The target is the heme-degrading monooxygenase HmoB.

Target sequence: MSNFVAINRIYCREDYRARFEQLFATRAHAIDRMPGFLGMQVLRPQRDGEPYLVVSFWESKEAFEAWTGSPEFLEGHRRGFEDVRRAREQGQEPPMRSEFVTYDVIAR

Starting antibody Fv, with the heavy and light chains each numbered sequentially: VH: EVQLVQSGAEVKKPGSSVKVSCKASGYGFFTAPIHWVRQAPGQGLEWIGEIGPLFEETKYNQKFKDRATLTVDKSTSTAYMELSSLRSEDTAVYYCARFRPKYGSYFLDVWGQGTLVTVSS VL: DIQMTQSPSSVSASVGDRVTITCKASQSISNSFAWYQQKPGKSPKLLIYKASILASGVPSRFSDSGSGTDFTLTISSLQPEDFATYFCQQTYSTPWTFGGGTKVEIK

This is the structural model for those sequences.
Amino acid sequence: MSNFVAINRIYCREDYRARFEQLFATRAHAIDRMPGFLGMQVLRPQRDGEPYLVVSFWESKEAFEAWTGSPEFLEGHRRGFEDVRRAREQGQEPPMRSEFVTYDVIAR
Amino acid sequence: EVQLVQSGAEVKKPGSSVKVSCKASGYGFFTAPIHWVRQAPGQGLEWIGEIGPLFEETKYNQKFKDRATLTVDKSTSTAYMELSSLRSEDTAVYYCARFRPKYGSYFLDVWGQGTLVTVSS
Amino acid sequence: DIQMTQSPSSVSASVGDRVTITCKASQSISNSFAWYQQKPGKSPKLLIYKASILASGVPSRFSDSGSGTDFTLTISSLQPEDFATYFCQQTYSTPWTFGGGTKVEIK
């Protein structure tokens, strides 16, 4: 049962949105191997200027934090990190930015 | 326990560069920006810049933008601040600090122990 | 750049005294504001954030009032461990800026 929710708010450059969505459509599901992982949803915003939300559900805060320090985390982000590296090599800003927010579940 | 552990003190000559490390532990490194702040002897605090460790988004105080470079090593959960073309007025304690991870917080809640950089002839 | 003007620059006080430190922003910064304590030879420590919320483990003798441009830190009854330098910070817009600091010394 989920007691902790993490939301990564991702602001994509307009021309990166299709690539961003493709990366999730073809992801390796490495996170599925993590103890205490209960599920993930990726949400497209309905309004211009609002971020995508990568919502993950966890048994505990500790389970989430263990994932962020794990090889599975790096594996799941490898292609996104490569896109960031390419942008930097071309003298460009990263194609996206991230803002994590976390929540304790208080009601169901 | 949340910790930011910085590299040791350095003595540098004018015109050289310094690279200070900041190793994070006890929290999700990728969930919060790392900020860099310096304090010259007997003086106040001066913000150098910030880096988002997941996608390496940087912002710099304009004063430092031509000399400072913020980077991360994702595999070791370590942030770096490099300052080039050092001058005597760059003598200071350099701190890394975590931006608080909870939504709506705008503060530096965990600080490294500081790294003294001395620039002398 | 938003300037943070902090006063006084130093205070001489006795244990048990009420100490008041002010910080003024050059423009409205809403609640994007924090107070830090720094003891000699140590890194800064967060005391109050969002202009009213005590950080974990901070004694209730510390309080803050104000919003917008004028902020006040109050130590209601000074204790021996409170001798330190205090500074304010805005995080409303970059560059993040700090007040010049207030050194609280034992009389």

All structures and binding effects described here come from computational prediction, not from laboratory measurement.

## Round 1: heavy position 55

Would the antibody bind better or worse with tyrosine in place of heavy Phe55?

Better, by prediction. In CDR-H2, phenylalanine lies against target Ile10, Val84, Met96, Arg97 and Ser98. Tyrosine trades Ile10 for target Phe81 and keeps the rest. Its hydroxyl shows no hydrogen bond, so the gain may come from how the ring sits in this largely nonpolar patch. This variant becomes the current lead.

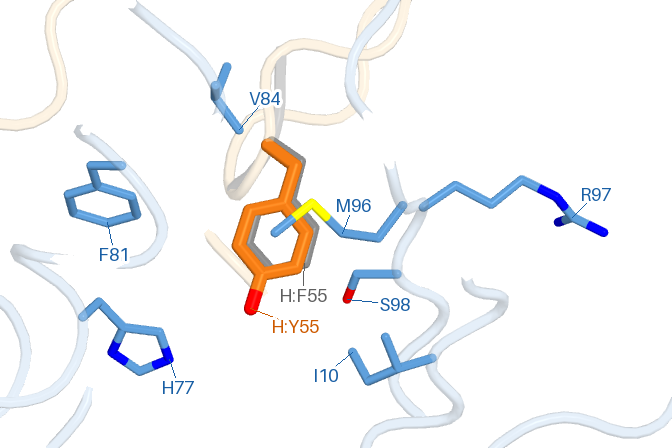
Tyrosine (orange) in place of heavy Phe55 (gray), with target residues including Ile10, Phe81, Val84 and Met96 in blue. Only one of the repeated predictions is pictured each time, with dashes for its possible hydrogen bonds; the text goes by what most predictions agree on, which may be fewer bonds.

## Round 2: heavy positions 57 and 101

Relative to the current lead, does asparagine in place of heavy Glu57, with isoleucine in place of heavy Pro101, make a tighter or a looser binder?

Tighter, as modelled. Glu57 rests against target Arg97 and hydrogen-bonds to the Ser98 backbone. The shorter, neutral asparagine keeps Arg97, adds target Pro94 and bonds to the Met96 backbone instead. In CDR-H3, isoleucine reaches target Glu99, where proline has no lasting contact. Either change could account for the gain, and both carry forward.

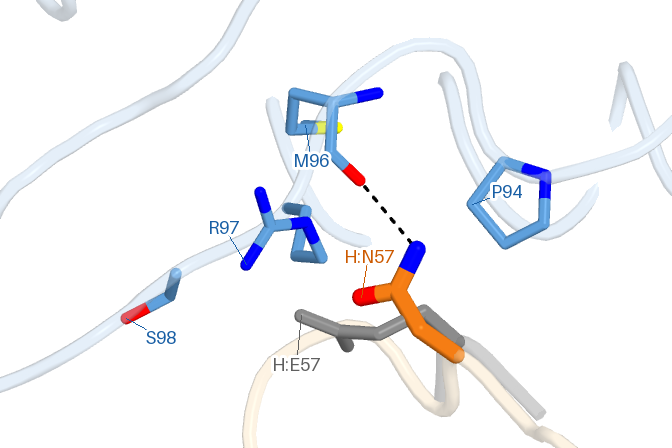
Asparagine in place of heavy Glu57, with target Pro94, Met96, Arg97 and Ser98.

## Round 3: heavy position 56

Does leucine in place of heavy Glu56 improve, impair or maintain binding?

It is predicted to impair binding severely. Glutamate forms a salt bridge with target Arg88, whereas leucine only grazes Arg88 and Pro94. Losing the charge pair with little packing in return probably explains the drop. Glu56 stays.

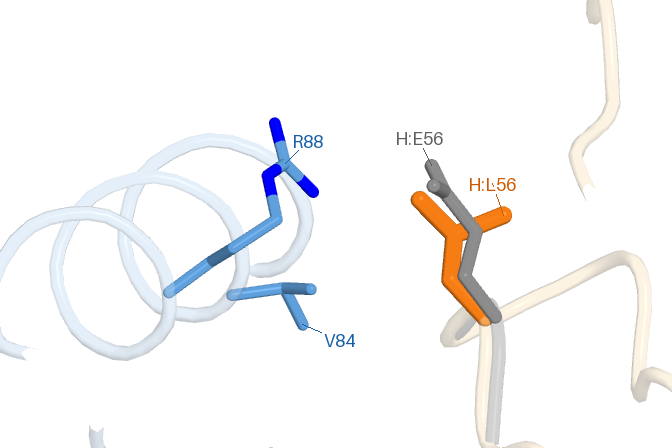
Leucine in place of heavy Glu56, with target Val84 and Arg88.

## Round 4: heavy positions 30 and 56

With valine in place of heavy Phe30 and isoleucine in place of heavy Glu56, is the target held more firmly than by the current lead?

No, far less firmly in the prediction. Phe30, in CDR-H1, normally meets target Phe73 and Leu74, and Glu56 pairs with target Arg88. The variant cannot be placed reliably, so its contacts are unknown. Losing the charge may be enough, as round 3 suggests, which leaves valine's share unclear. Neither change is kept.

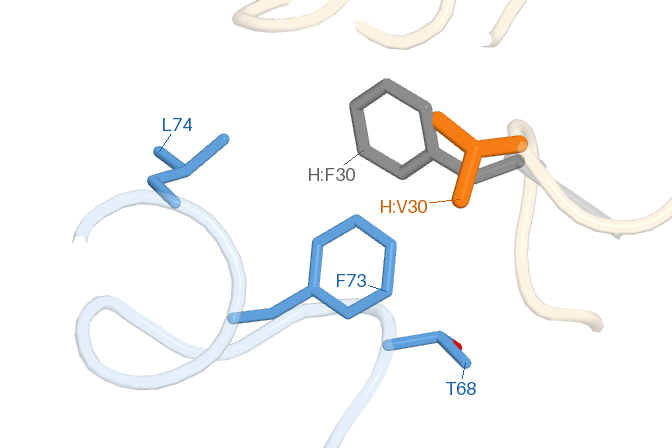
Valine in place of heavy Phe30, overlaid on the earlier pose, with target Thr68, Phe73 and Leu74.

## Round 5: heavy positions 28 and 57

Would asparagine in place of heavy Gly28, plus glutamine in place of heavy Asn57, help or hurt the interaction?

The pair is expected to hurt badly, and no dependable complex emerges. In the current lead, Gly28 skims target Glu65 and Thr68, while Asn57 bonds to the target's Met96 backbone. Added bulk at 28 or an overlong amide at 57 could be responsible. Both are dropped.

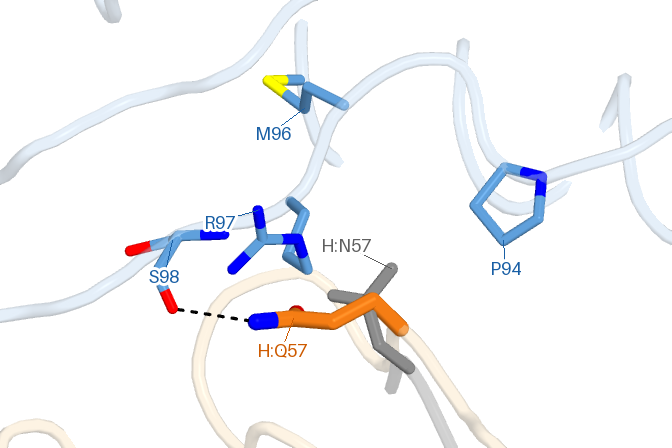
Glutamine in place of heavy Asn57, with target Pro94, Met96, Arg97 and Ser98.

## Round 6: heavy position 57

Would binding be better or worse with leucine in place of heavy Asn57?

Much worse, the model suggests, with the antibody's position left uncertain. Leucine resembles asparagine in shape, but its side chain cannot hydrogen-bond to the target's Met96 backbone. Nonpolar bulk beside target Pro94 and Arg97 seems a poor substitute, and Asn57 remains.

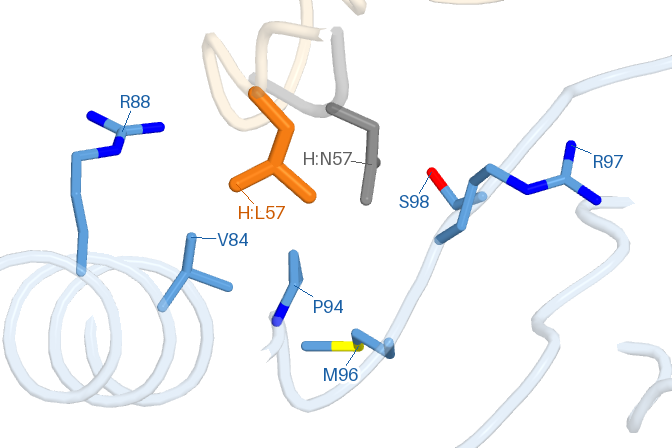
Leucine in place of heavy Asn57, with target residues including Pro94, Met96 and Arg97.

## Round 7: heavy positions 30 and 55

Is a variant with tyrosine in place of heavy Phe30 and valine in place of heavy Tyr55 tighter or looser than the current lead?

Far looser, as computed, and it settles into no trustworthy arrangement. Valine is probably too small to cover target Phe81, Val84, Met96 and Ser98 as Tyr55 does. A hydroxyl at 30 may also suit nonpolar target Phe73 and Leu74 poorly. The effects cannot be separated, and neither change carries forward.

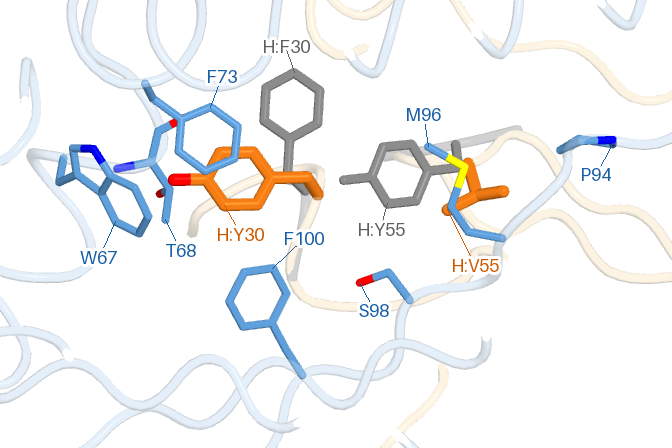
Valine in place of heavy Tyr55 and tyrosine in place of heavy Phe30, overlaid on the earlier pose, with target residues including Phe73, Met96 and Ser98.

## Round 8: heavy position 31

Is serine in place of heavy Thr31 likely to improve, impair or maintain binding?

A large impairment is predicted. Threonine nestles against target Phe64 and Phe100. Serine keeps the hydroxyl but lacks the methyl group, which plausibly supplies the fit against those rings, although the variant's structure is too uncertain to confirm it. Thr31 stays.

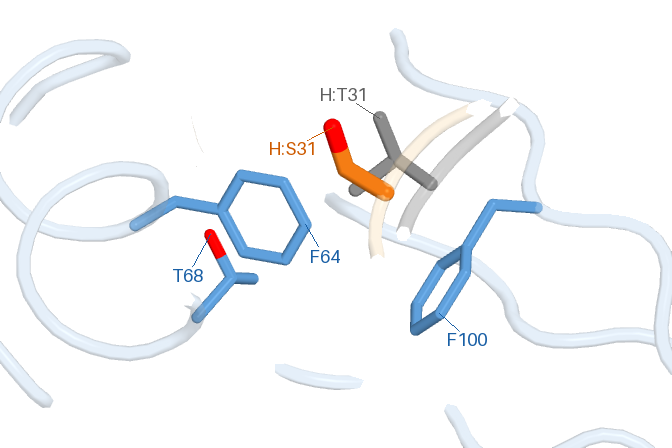
Serine in place of heavy Thr31, with target Phe64, Thr68 and Phe100.

## Round 9: heavy positions 28 and 55

Do glutamine in place of heavy Gly28 and isoleucine in place of heavy Tyr55 leave the target more firmly bound?

No, much less firmly according to the model, which finds no convincing placement. Glutamine may crowd target Glu65 and Thr68, and branched isoleucine may not reproduce the flat ring's fit against target Phe81 and Met96. Either could be the cause, and the current lead stands.

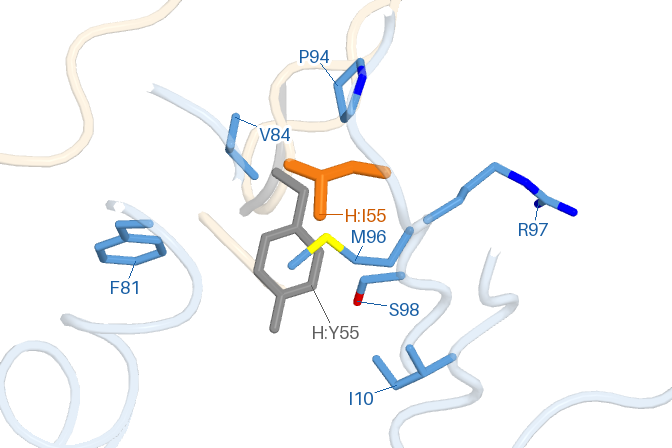
Isoleucine in place of heavy Tyr55, overlaid on the earlier pose, with target residues including Phe81, Val84 and Met96.

## Round 10: heavy position 28

Would proline in place of heavy Gly28 help or hurt?

It is predicted to hurt greatly, leaving the binding geometry unresolved. Glycine's faint contact with target Glu65 and Thr68 hardly explains so large a loss. Proline restricts the backbone and may distort the loop carrying heavy Phe30 and Thr31. It is not kept.

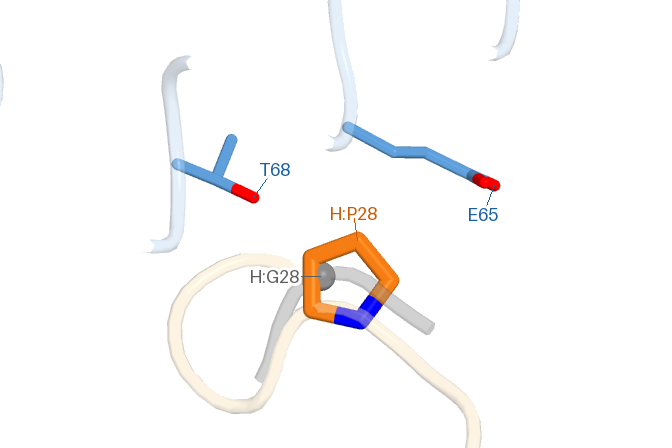
Proline in place of heavy Gly28, with target Glu65 and Thr68.

## Round 11: heavy position 28

Would the antibody bind better or worse with serine in place of heavy Gly28?

Worse, by prediction, though less drastically than with proline. Where glycine only brushes the target, serine presses against target Thr68 and hydrogen-bonds to it. These added contacts do not explain the loss; perhaps the loop needs glycine's small size or backbone freedom. Gly28 remains.

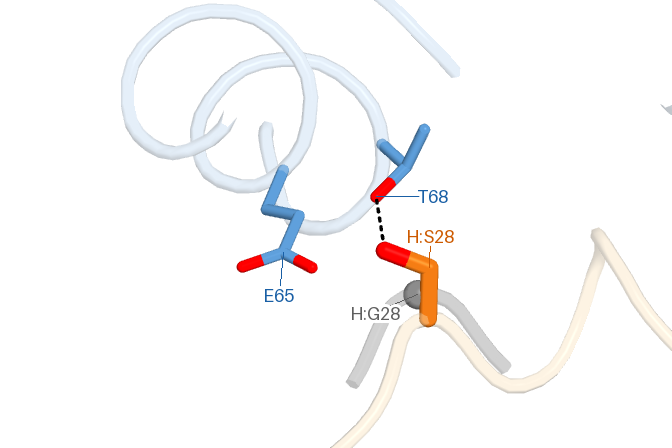
Serine in place of heavy Gly28, with target Glu65 and Thr68.

## Round 12: heavy positions 56 and 57

Compared with the current lead, is binding tighter or looser with arginine in place of heavy Glu56 and serine in place of heavy Asn57?

Far looser in the calculation, with no reliable contacts to inspect. Arginine would face target Arg88 with a like charge instead of a salt bridge, and serine may fall short of the target's Met96 backbone. Their separate costs are unknown, and both are discarded.

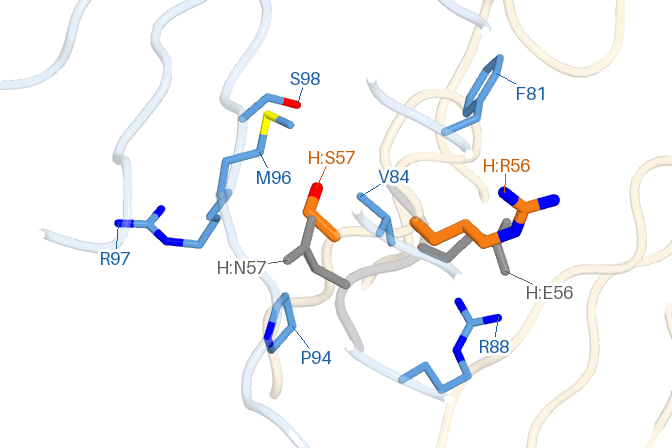
Arginine in place of heavy Glu56 and serine in place of heavy Asn57, with target residues including Arg88, Pro94 and Met96.

## Round 13: heavy position 55

Does leucine in place of heavy Tyr55 improve, impair or maintain binding?

It is expected to impair binding sharply, and the complex becomes ill-defined. Leucine is hydrophobic, yet apparently cannot replace the ring against target Phe81, Val84, Met96 and Ser98. Since phenylalanine also fits here, a broad aromatic face seems to matter. Tyr55 stays.

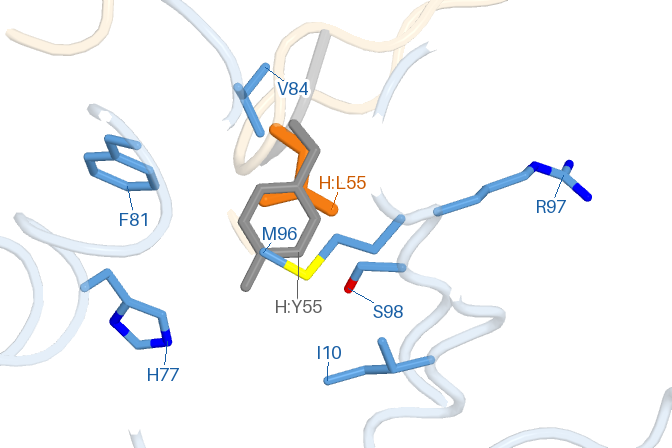
Leucine in place of heavy Tyr55, with target residues including Phe81, Val84, Met96 and Ser98.

## Round 14: heavy position 57

Does aspartate in place of heavy Asn57 hold the target more firmly than the current lead does?

No, far less firmly, as modelled. Aspartate still touches target Pro94 and Arg97 but loses the Met96 backbone bond, probably because it lacks asparagine's hydrogen-donating amide. Charge alone is a doubtful explanation, since the longer glutamate of the starting design finds a backbone bond of its own. Asn57 is retained.

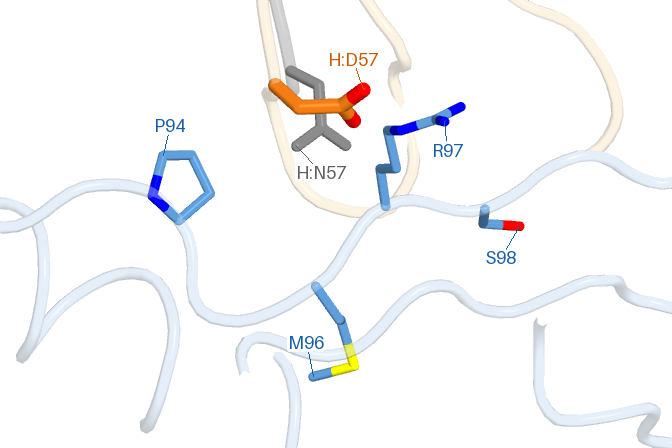
Aspartate in place of heavy Asn57, with target Pro94, Met96, Arg97 and Ser98.

## Round 15: heavy position 54

Would aspartate in place of heavy Leu54 help or hurt the interaction?

It hurts greatly in the prediction, which yields no credible bound arrangement. Leucine sits among target Phe73, His77, Phe81 and Ser98. Burying a carboxylate there would likely cost both hydration and nonpolar packing. Leu54 stays.

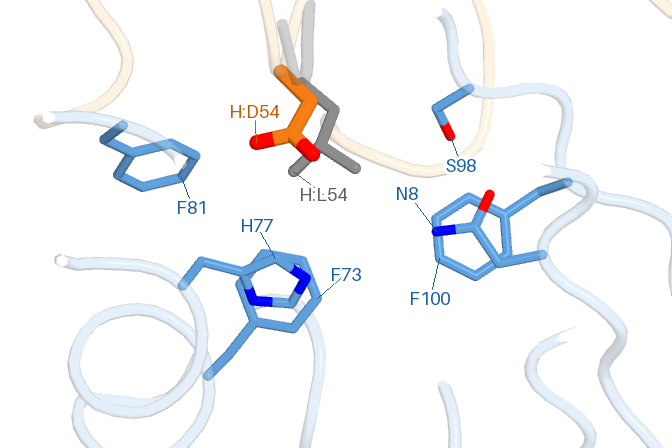
Aspartate in place of heavy Leu54, overlaid on the earlier pose, with target residues including Phe73, His77 and Phe81.

## Round 16: heavy position 99

Would binding be better or worse with arginine in place of heavy Phe99?

Better, the model predicts. This CDR-H3 phenylalanine makes no consistent contact with the target, whereas arginine forms a salt bridge with target Glu99. The long, positive side chain appears to add a charge pair where there is little to lose. The change is kept.

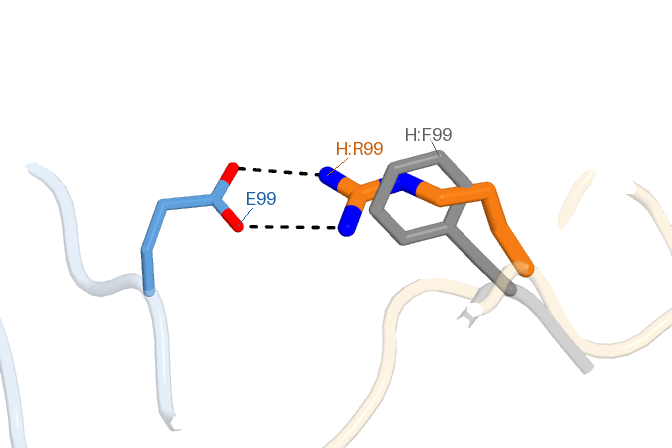
Arginine in place of heavy Phe99, with target Glu99.

## What the predictions favor

The best design overall carries heavy Tyr55, Asn57, Arg99 and Ile101 with an unchanged light chain, and is predicted to bind far better than the start.

Its sequence: VH: EVQLVQSGAEVKKPGSSVKVSCKASGYGFFTAPIHWVRQAPGQGLEWIGEIGPLYENTKYNQKFKDRATLTVDKSTSTAYMELSSLRSEDTAVYYCARRRIKYGSYFLDVWGQGTLVTVSS VL: DIQMTQSPSSVSASVGDRVTITCKASQSISNSFAWYQQKPGKSPKLLIYKASILASGVPSRFSDSGSGTDFTLTISSLQPEDFATYFCQQTYSTPWTFGGGTKVEIK

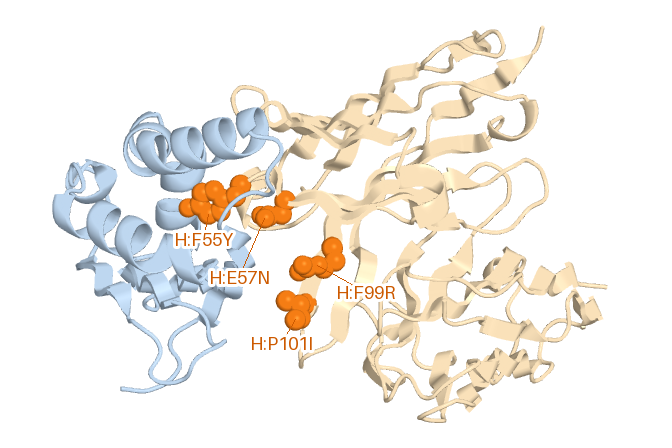
The whole final complex, with the target pale blue, the antibody pale orange and side chains that differ from the start as orange spheres.

The heavy chain carries the modelled interface. In CDR-H2, the predictions favor nonpolar Leu54 against target Phe73, His77 and Phe81, and an aromatic ring at 55, preferably tyrosine, against target Phe81, Val84 and Met96. In CDR-H1, they favor keeping Phe30 beside target Phe73 and Leu74, though it is never changed alone, and Thr31 beside target Phe64 and Phe100. Heavy framework Lys74 also meets target Phe81 but is untested.

The favored polar side chains each have a specific partner: acidic heavy Glu56 with target Arg88, basic heavy Arg99 with target Glu99, and the amide of heavy Asn57 with the target's Met96 backbone. Heavy Ile101 is not among the final design's main contacts, and its own contribution is unknown.

On the heavy chain, the predictions argue against replacing Gly28, trimming Thr31, putting an acid at 54, exchanging the ring at 55 for an aliphatic side chain, removing the negative charge at 56, or giving up the backbone hydrogen bond at 57.